# Variants of a minibinder against flavodoxin

The target was a flavodoxin from Bacillaceae.

Target sequence: MSKILIIYTSMTGNTELMAEAMEAHLNRKNHEVTMKNFEFDPFDIKELMDYDAALVGTYTWDDGEIPYEVEDFYDELDEVDLTGKPCGVFGSADSFYDCYGGAVDLMAMRLFQAGATKQAKRLKVDLEPSDEDIRKCEQMADEICAMLVEKAAS

Starting binder sequence: GESERAKEIDEAVVQVKVLFAAMKQKVEDAKEEIRANKSLSPEEQEEEIAKASREHNKDFKKKKKAILIRYGFDRADYSRFFAKFRQ

Predicted complex (target, then binder):
């Protein structure tokens, strides 16, 4: 049994739908999942150390930058060492804009800089997640679980 | 009760959808105005568009948060809100 954090923000609910799909999938696999919303739930960056893995969800709007409600989390990653912690970054965006999924890329690079070098493939969806996109959310959760099994075996 | 909470969620969805549509229109209007400004280089236009988009998005998120906080929603209520908002 692993403790998995899903922490996310959503503008219109599309990233929320992705997070919910991952939570449901991991619950069916009997993992302990904690869901937190950047906008409404207090989060001390050191809490990351309490989880075996983290799934981080962020929407990208048309400016390509980290949402303002995620900025403290993004900046405070200097205060933790994520070596050996599987991570994955996901989110919705609008493919109409040139900066498609930029916040997902920025967050993934930031987590890498903080030591999380084992990451699931980044997952970007165009607006509302399709049924195939939901399957990709479940696959991302499975990738995280596989990394946790590999870590325990080593 | 549960019936009252469901009504509150529906009310919040309506209010936030109006704000969201207004925000999207303001961003598109700003893009048109900036793209028409010949005194700006293409690079300056993209910078001004990014600034305008960020400001309108921030304003929308602030107003949305204010509405949702007034209802006292917990995490489960927010999930119900987003599920209905997507419809």
């Amino acid at each position: 049994m692993s403790k998995i954090l899903i922490i996310y923000t959503s503008m219109t609910g599309n990233t929320e739908l992705m997070a919910e799909a991952m939570e449901a999938h991991l619950n069916r696999k009997n993992h302990e999942v904690t869901m937190k919303n950047f906008e409404f739930d207090p989060f001390d960056i050191k809490e990351l150390m309490d989880y075996d893995a983290a799934l981080v969800g962020t929407y990208t709007w048309d400016d390509g930058e980290i949402p303002y409600e995620v900025e403290d989390f993004y900046d405070e990653l200097d205060e933790v060492d994520l070596t050996g912690k599987p991570c994955g970054v996901f989110g919705s965006a609008d493919s109409f804009y040139d900066c498609y999924g930029g916040a997902v890329d920025l967050m993934a690079m930031r987590l890498f800089q903080a030591g999380a070098t084992k990451q699931a493939k980044r997952l970007k969806v165009d607006l509302e997640p399709s049924d195939e996109d939901i399957r990709k959310c479940e696959q991302m959760a499975d990738e995280i679980c596989a990394m946790l099994v590999e870590k325990a075996a080593s | 009760g549960e019936s009252e909470r469901a009504k509150e969620i529906d009310e919040a969805v309506v209010q936030v959808k109006v704000l969201f549509a207004a925000m999207k229109q303001k961003v598109e209007d700003a893009k048109e105005e900036i793209r028409a400004n010949k005194s700006l280089s293409p690079e300056e236009q993209e910078e001004e568009i990014a600034k305008a988009s960020r400001e309108h998005n921030k304003d929308f998120k602030k107003k949305k948060k204010a509405i949702l906080i007034r209802y006292g929603f917990d995490r489960a209520d927010y999930s119900r809100f987003f599920a209905k908002f997507r419809q």

All structures and effects on binding described here were predicted by computer, and none was measured.

1. The first variant carried N57V, in the binder's second helix, where Asn57 lay against the target's Trp61. It ranked higher than the starting design and replaced it as the reference, the best design so far, on which the next variant was built and against which it was judged. Val57 kept the contact with Trp61 and also reached the target's Met11. Both side chains are largely nonpolar, so a small hydrocarbon group probably suited them better than an amide, which is costly to bury without a hydrogen-bond partner.

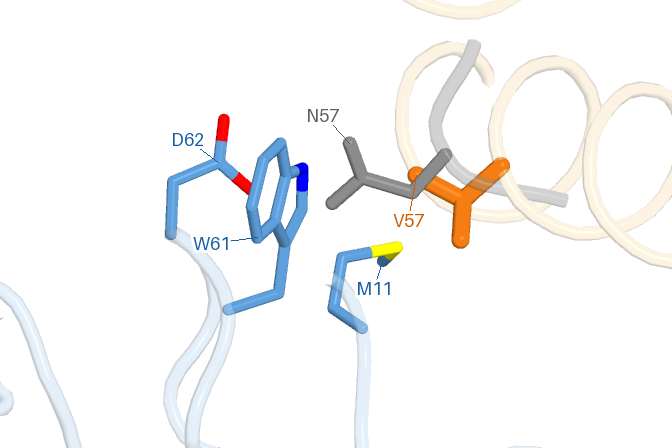
N57V near the target's Met11, Trp61 and Asp62, with the old side chain in gray, the new one in orange and target residues in blue. Dashes in these pictures mark polar contacts in a single prediction; the text follows the consensus of the predictions, so the two can differ.

2. E28K reversed a charge in the binder's first helix, where Glu28 had no lasting contact with the target. Predicted binding was essentially unchanged, and the mutation was not kept. Lys28 found no steady partner either. A positive charge might seem attractive against such an acidic target, but this one apparently sat too far from the interface to matter.

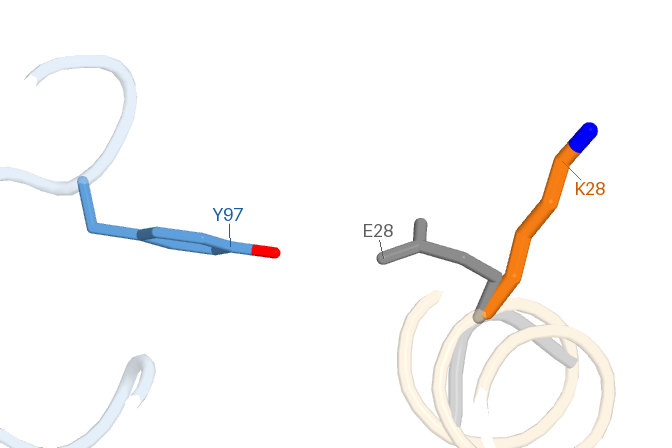
E28K on the binder, shown with the target's Tyr97.

3. S53Y placed a large aromatic ring in the second helix, where the binder's Ser53 had hydrogen-bonded to the target's Asp62. This variant was predicted to bind more weakly, so serine stayed. Tyr53 rested against the target's Trp61 and Asp62 without forming that bond. Elsewhere, the binder's Arg54 lost a hydrogen bond to the backbone of the target's Ile66, and the binder's Leu68 lost touch with the target's Phe40. The ring may have been too bulky for the space, nudging the helix out of position.

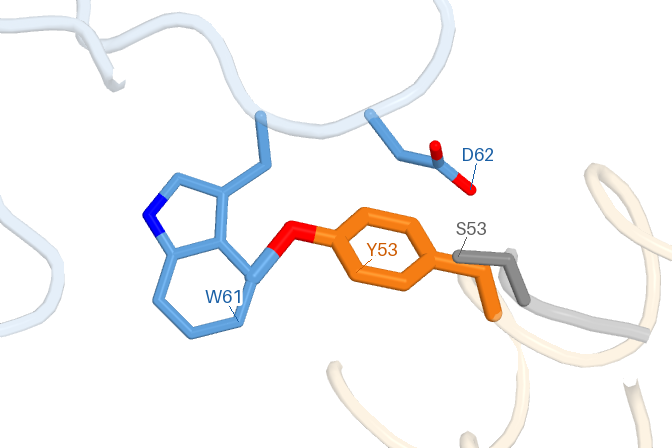
S53Y beside Trp61 and Asp62 of the target.

4. The mutation A50L enlarged the binder's Ala50, a second-helix residue that only grazed the target's Asp63. The variant ranked about level with the reference and was set aside. Leu50 made fuller contact with Asp63, while the binder's Lys61 no longer touched the target's Met11. A hydrophobic side chain probably had little to gain from lying against a charged carboxylate.

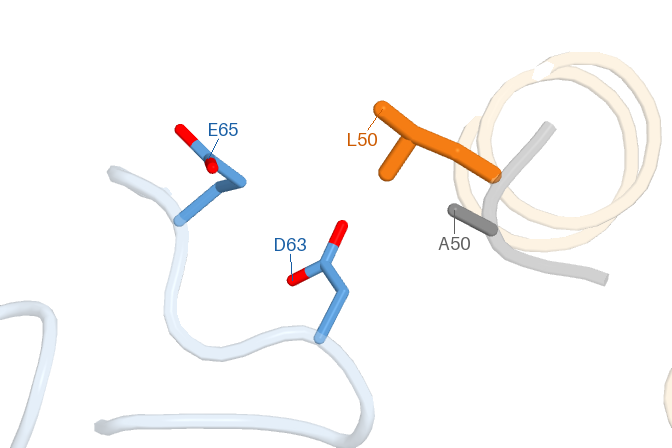
A50L with the target's Asp63 and Glu65.

5. E28V exchanged the binder's Glu28, still without a regular partner on the target, for a small nonpolar residue. The change was predicted neither to stabilize nor to destabilize the complex, and the reference stood. Val28 also stayed clear of the target. With acidic, basic and hydrophobic side chains all ranking alike, this position appeared to contribute little to recognition.

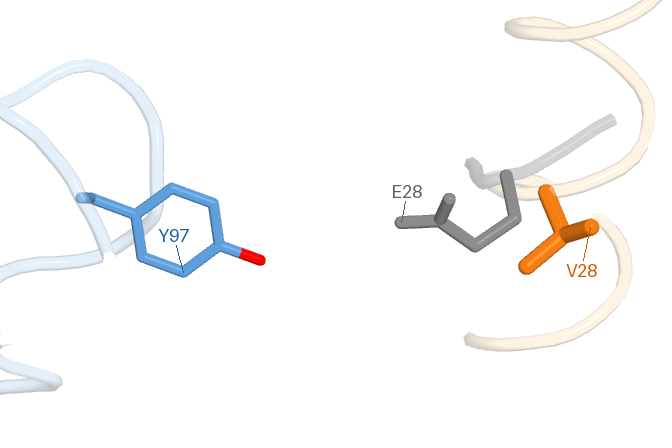
E28V, drawn with Tyr97 of the target.

6. K61W put tryptophan in the middle of the second helix. The binder's Lys61 had formed salt bridges with the target's Glu39 and Glu69, donated a hydrogen bond to the backbone of Ser10, and lain against Met11 and Tyr68. Predicted binding was far weaker, and lysine was retained. The variant could not be placed reliably on the target, so no new contacts could be assigned. Lysine's slender chain and charged tip probably served this polar, acidic site in a way that a broad, neutral ring could not.

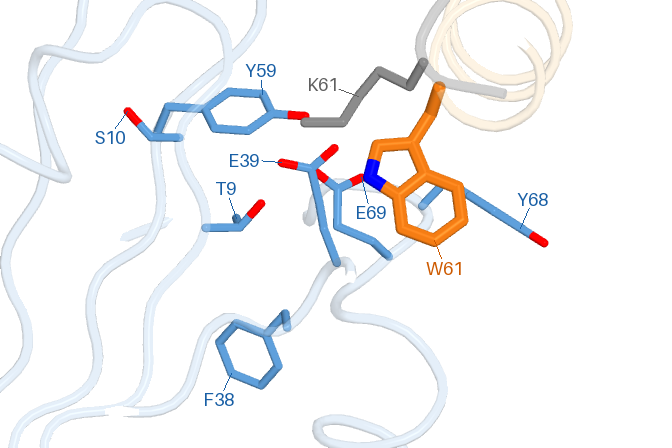
K61W among target residues including Ser10, Glu39, Tyr59, Tyr68 and Glu69.

7. In the binder's third helix, S79Y replaced a serine that hydrogen-bonded to the target's Glu20. The variant was expected to bind about as well as the reference and was not carried forward. Tyr79 lay along Glu16 and Glu20 on a target helix and formed a hydrogen bond with Glu23. It seems to have traded one polar interaction for a similar one, with little benefit from laying its ring over acidic side chains.

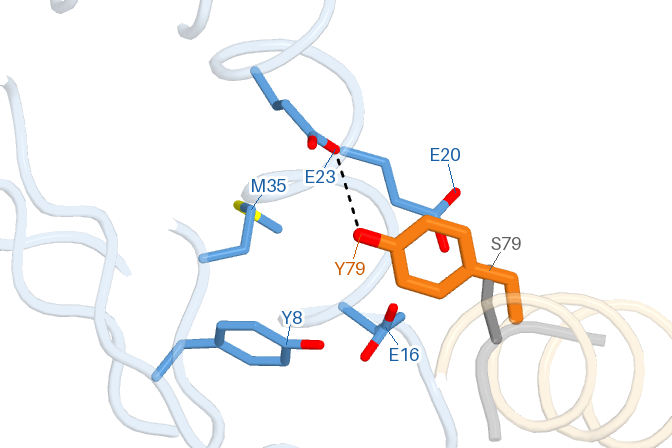
S79Y with nearby target residues, including Glu16, Glu20 and Glu23.

8. K64Y removed the positive charge of the binder's Lys64, which formed a salt bridge from the second helix to the target's Glu39. The ranking hardly moved, so Lys64 remained. Tyr64 leaned against the target's Glu39 and Phe40, while the binder's Lys61 and Phe82 lost their contacts with the target's Met11 and Thr12, respectively. The new aromatic packing may have roughly offset what was given up.

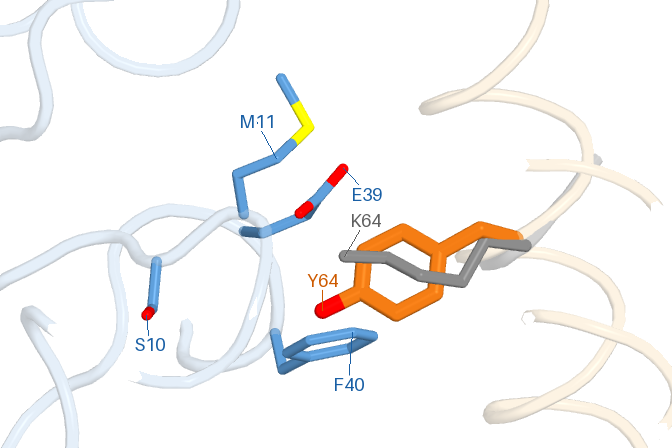
K64Y near the target's Ser10, Met11, Glu39 and Phe40.

9. Y78R introduced a long, charged side chain into the third helix, where the binder's Tyr78 had rested against the target's Phe40. This variant was predicted to bind far more tightly and became the reference. Arg78 touched the same phenylalanine and gained no other steady partner, so the contacts did not explain the size of the effect. Arginine's flat guanidinium group can lie favorably against an aromatic ring, but the gain may also have come from removing a tyrosine that fitted poorly.

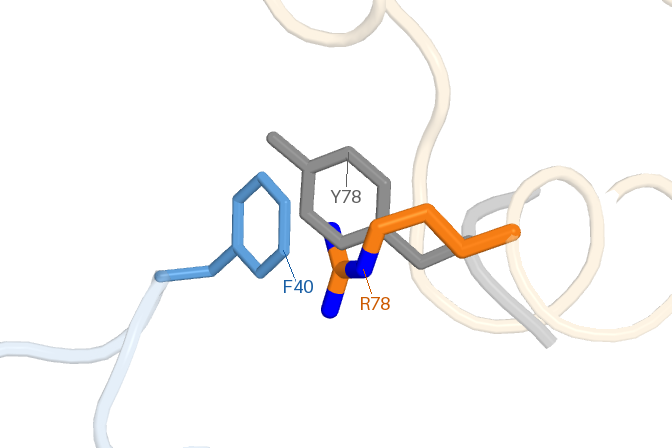
Y78R next to Phe40 of the target.

10. I69V trimmed a carbon from the binder's Ile69, which met the target's Phe40 from the end of the second helix. Predicted binding stayed much the same, and isoleucine was kept. Val69 still reached Phe40. Both residues are branched and hydrophobic, and the smaller one apparently preserved the useful part of the contact.

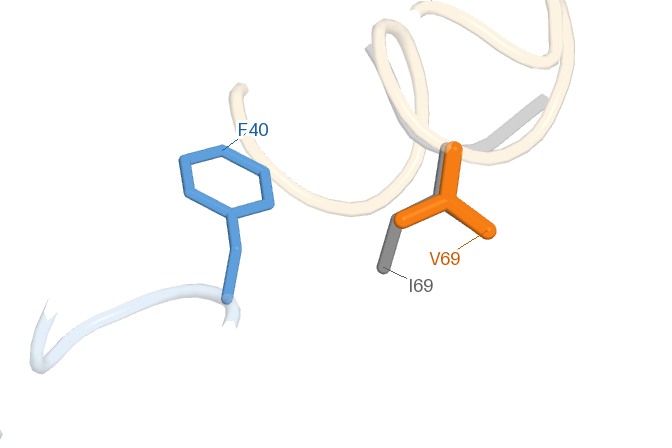
I69V and the target's Phe40.

11. With S53V, the binder's Ser53 gave up the hydroxyl group of a residue that hydrogen-bonded to the target's Asp62. The variant ranked alongside the reference, which stayed in place. Val53 sat against Asp62 with no hydrogen bond. Since valine was tolerated, the weaker predicted binding with tyrosine at this position more likely reflected its bulk than the missing bond.

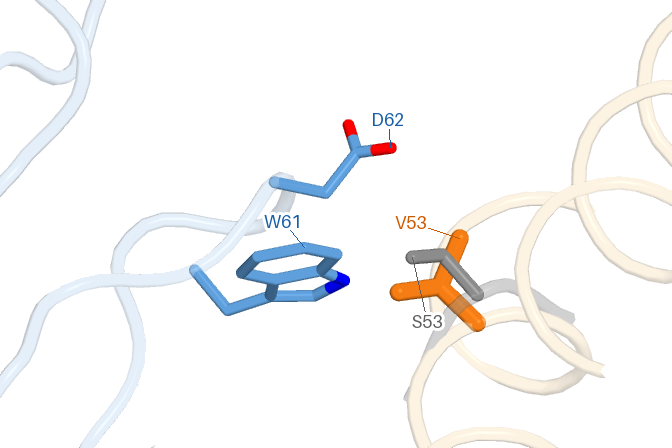
S53V shown with the target's Trp61 and Asp62.

12. L68I shifted the branch point of the binder's Leu68, another second-helix neighbor of the target's Phe40. No appreciable change in binding was predicted, and the mutation was dropped. Ile68 maintained the contact with the ring, suggesting that this spot accepted either shape of a medium-sized hydrophobic side chain.

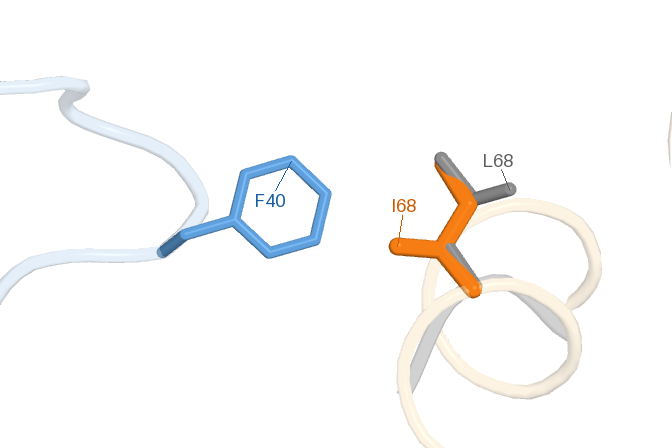
L68I beside the target's Phe40.

13. F82H swapped one ring for a smaller, polar one in the third helix, where the binder's Phe82 covered Thr12 and Gly13 in a target loop. The mutation was predicted to stabilize the complex and joined N57V and Y78R in the reference. His82 kept those loop contacts and added a hydrogen bond to the target's Glu16, although the binder's Lys64 lost its salt bridge to the target's Glu39. Histidine probably helped by offering both a flat face to the loop and a hydrogen-bond donor to the adjacent carboxylate.

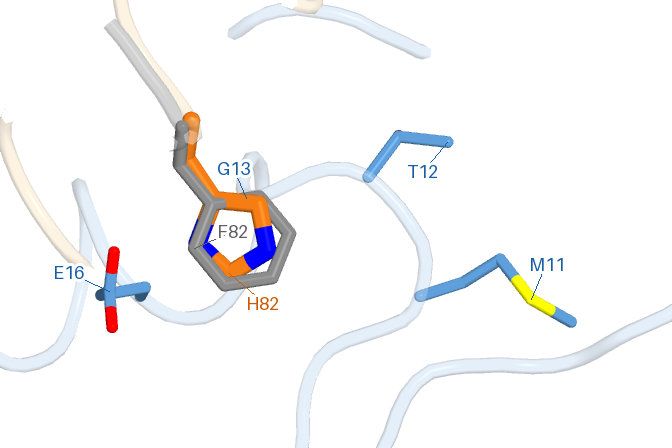
F82H with Met11, Thr12, Gly13 and Glu16 of the target.

14. K65D reversed a charge in the second helix. The binder's Lys65 had hydrogen-bonded to the backbone of the target's Glu39 and touched Phe40. The variant was expected to be a weaker binder and was discarded. Asp65 contacted both residues and hydrogen-bonded to the target's Tyr68, but it brought a negative charge close to Glu39 and Glu69. Among other rearrangements, the hydrogen bond to the target's Ser10 backbone passed from the binder's Lys61 to Lys64, and the binder's Arg86 lost a salt bridge with the target's Glu128. Repulsion between carboxylates probably outweighed the new contacts.

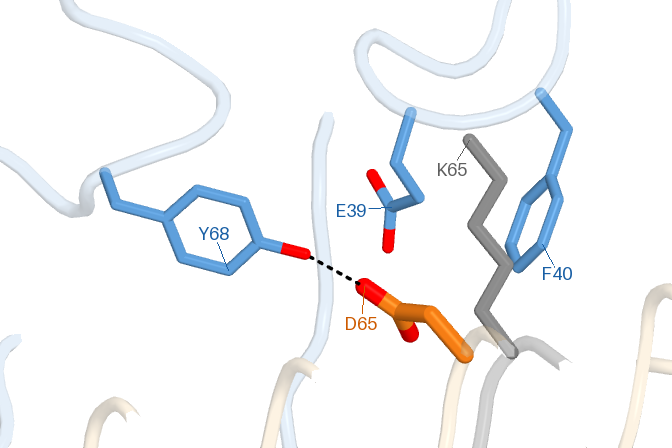
K65D near the target's Glu39, Phe40 and Tyr68.

15. K31G removed the side chain of the binder's Lys31, which reached from the first helix to form a salt bridge with the target's Asp62. Predicted binding was similar to that of the reference, and lysine stayed. Gly31 made no persistent contact with the target. The bridge may have been worth little, as is common for charge pairs that remain exposed to water.

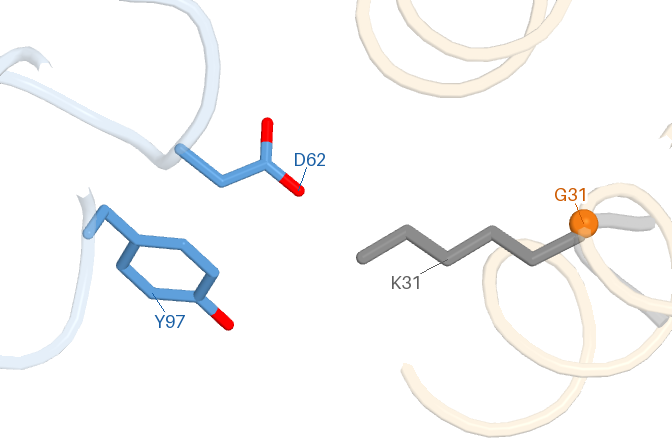
K31G, drawn with the target's Asp62 and Tyr97.

16. R54K exchanged one basic residue for another in the second helix, where the binder's Arg54 lay against the target's Asp63 and formed a salt bridge with it. The variant ranked neither clearly higher nor lower, leaving the reference unchanged. Lys54 paired with the target's Glu65 and Glu71 instead, and the binder's Phe20 gained contact with the target's Met11. This acidic stretch seemed to offer a flexible cation alternative partners of similar value.

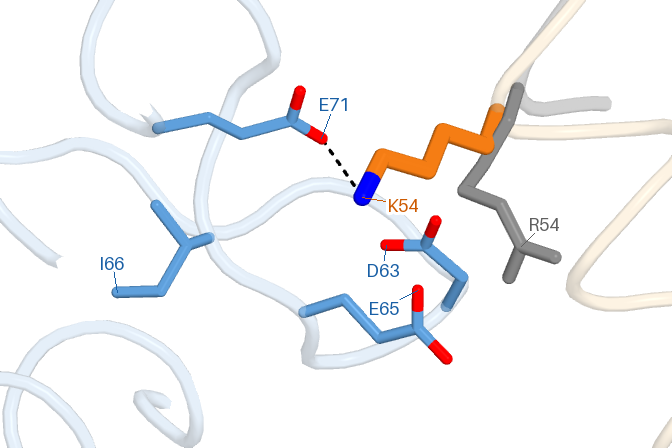
R54K among the target's Asp63, Glu65, Ile66 and Glu71.

17. R78K made the same exchange in the third helix, at the binder's Arg78, whose contact was with the target's Phe40. The mutation was predicted to destabilize the complex, so arginine was retained. Lys78 still touched Phe40, but the binder's Ile69 no longer did, while the binder's Lys61 gained packing against the target's Glu39. Positive charge alone was evidently not enough at this position, and lysine may have disturbed the arrangement of side chains around the ring.

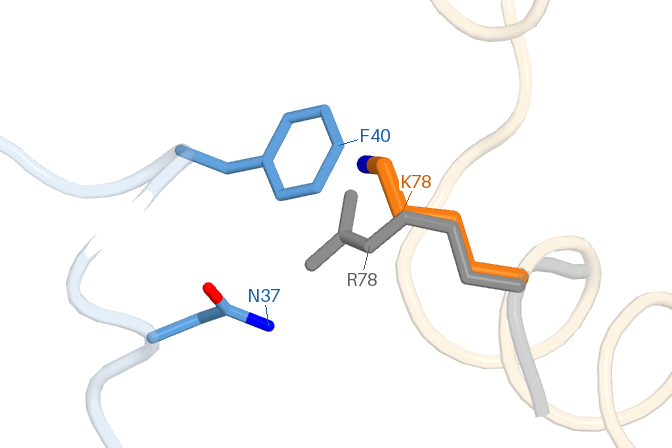
R78K with Asn37 and Phe40 of the target.

18. R78V replaced the binder's Arg78, lying against the target's Phe40, with a short, uncharged residue. This variant was predicted to bind about as tightly as the reference and was not adopted. Val78 lost the Phe40 contact and only brushed the target's Glu16, while the binder's Arg86 gained a hydrogen bond to the backbone of the target's Thr12. That bond may have compensated. The result also suggested that the earlier gain at position 78 owed much to removing tyrosine, though the contacts did not fully explain the order of these residues.

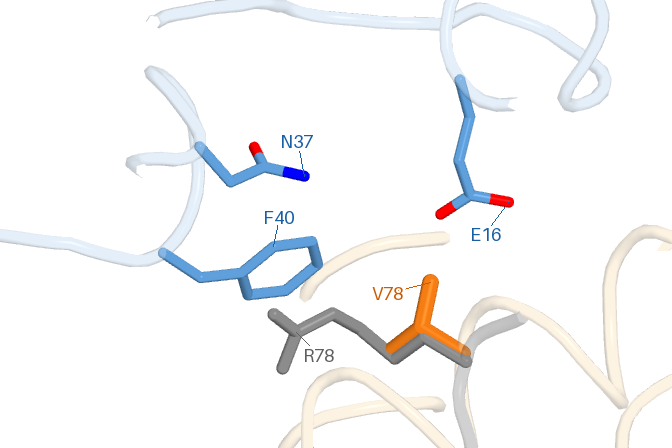
R78V shown with the target's Glu16, Asn37 and Phe40.

The best design overall was variant 13, which combined N57V, Y78R and F82H. It ranked far higher than the starting design, and its interface was modelled with confidence.

Final binder sequence: GESERAKEIDEAVVQVKVLFAAMKQKVEDAKEEIRANKSLSPEEQEEEIAKASREHVKDFKKKKKAILIRYGFDRADRSRFHAKFRQ

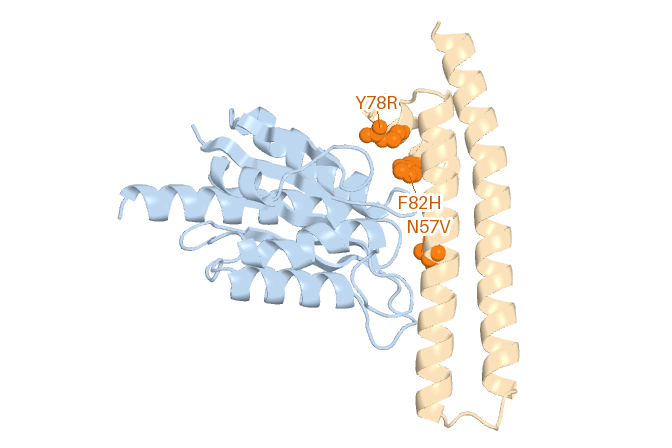
The whole final complex, with the target in pale blue, the binder in pale orange and the side chains that differ from the start as orange spheres.

Taken together, the predictions favored a binder that met the target's acidic residues with basic side chains and covered its exposed nonpolar residues without crowding them. The binder's Lys61, paired with the target's Glu39 and Glu69, appeared central, although only tryptophan was tried in its place. Nearby, position 65 favored lysine over aspartate. Position 57 favored a small hydrophobic residue against the target's Trp61, and position 82 a ring that could cover the target's Thr12 and Gly13 while hydrogen-bonding to Glu16. At position 78, near the target's Phe40, arginine ranked above tyrosine and lysine, and valine did about as well as arginine.

The binder's Leu68 and Ile69 also lined Phe40, and each tolerated a similar branched residue. Its Phe20, Met23, Phe60 and Phe85 covered the target's Met11, Thr12 and Trp61, and its Arg75 and Arg86 formed salt bridges, but these positions were never varied. The changes tried at binder positions 28, 31, 50, 54, 64 and 79 made little predicted difference, even when contacts came or went. What the predictions disfavored was a bulky aromatic residue at binder position 53 or 61, tyrosine or lysine at 78, and a negative charge at 65, close to the target's Glu39 and Glu69.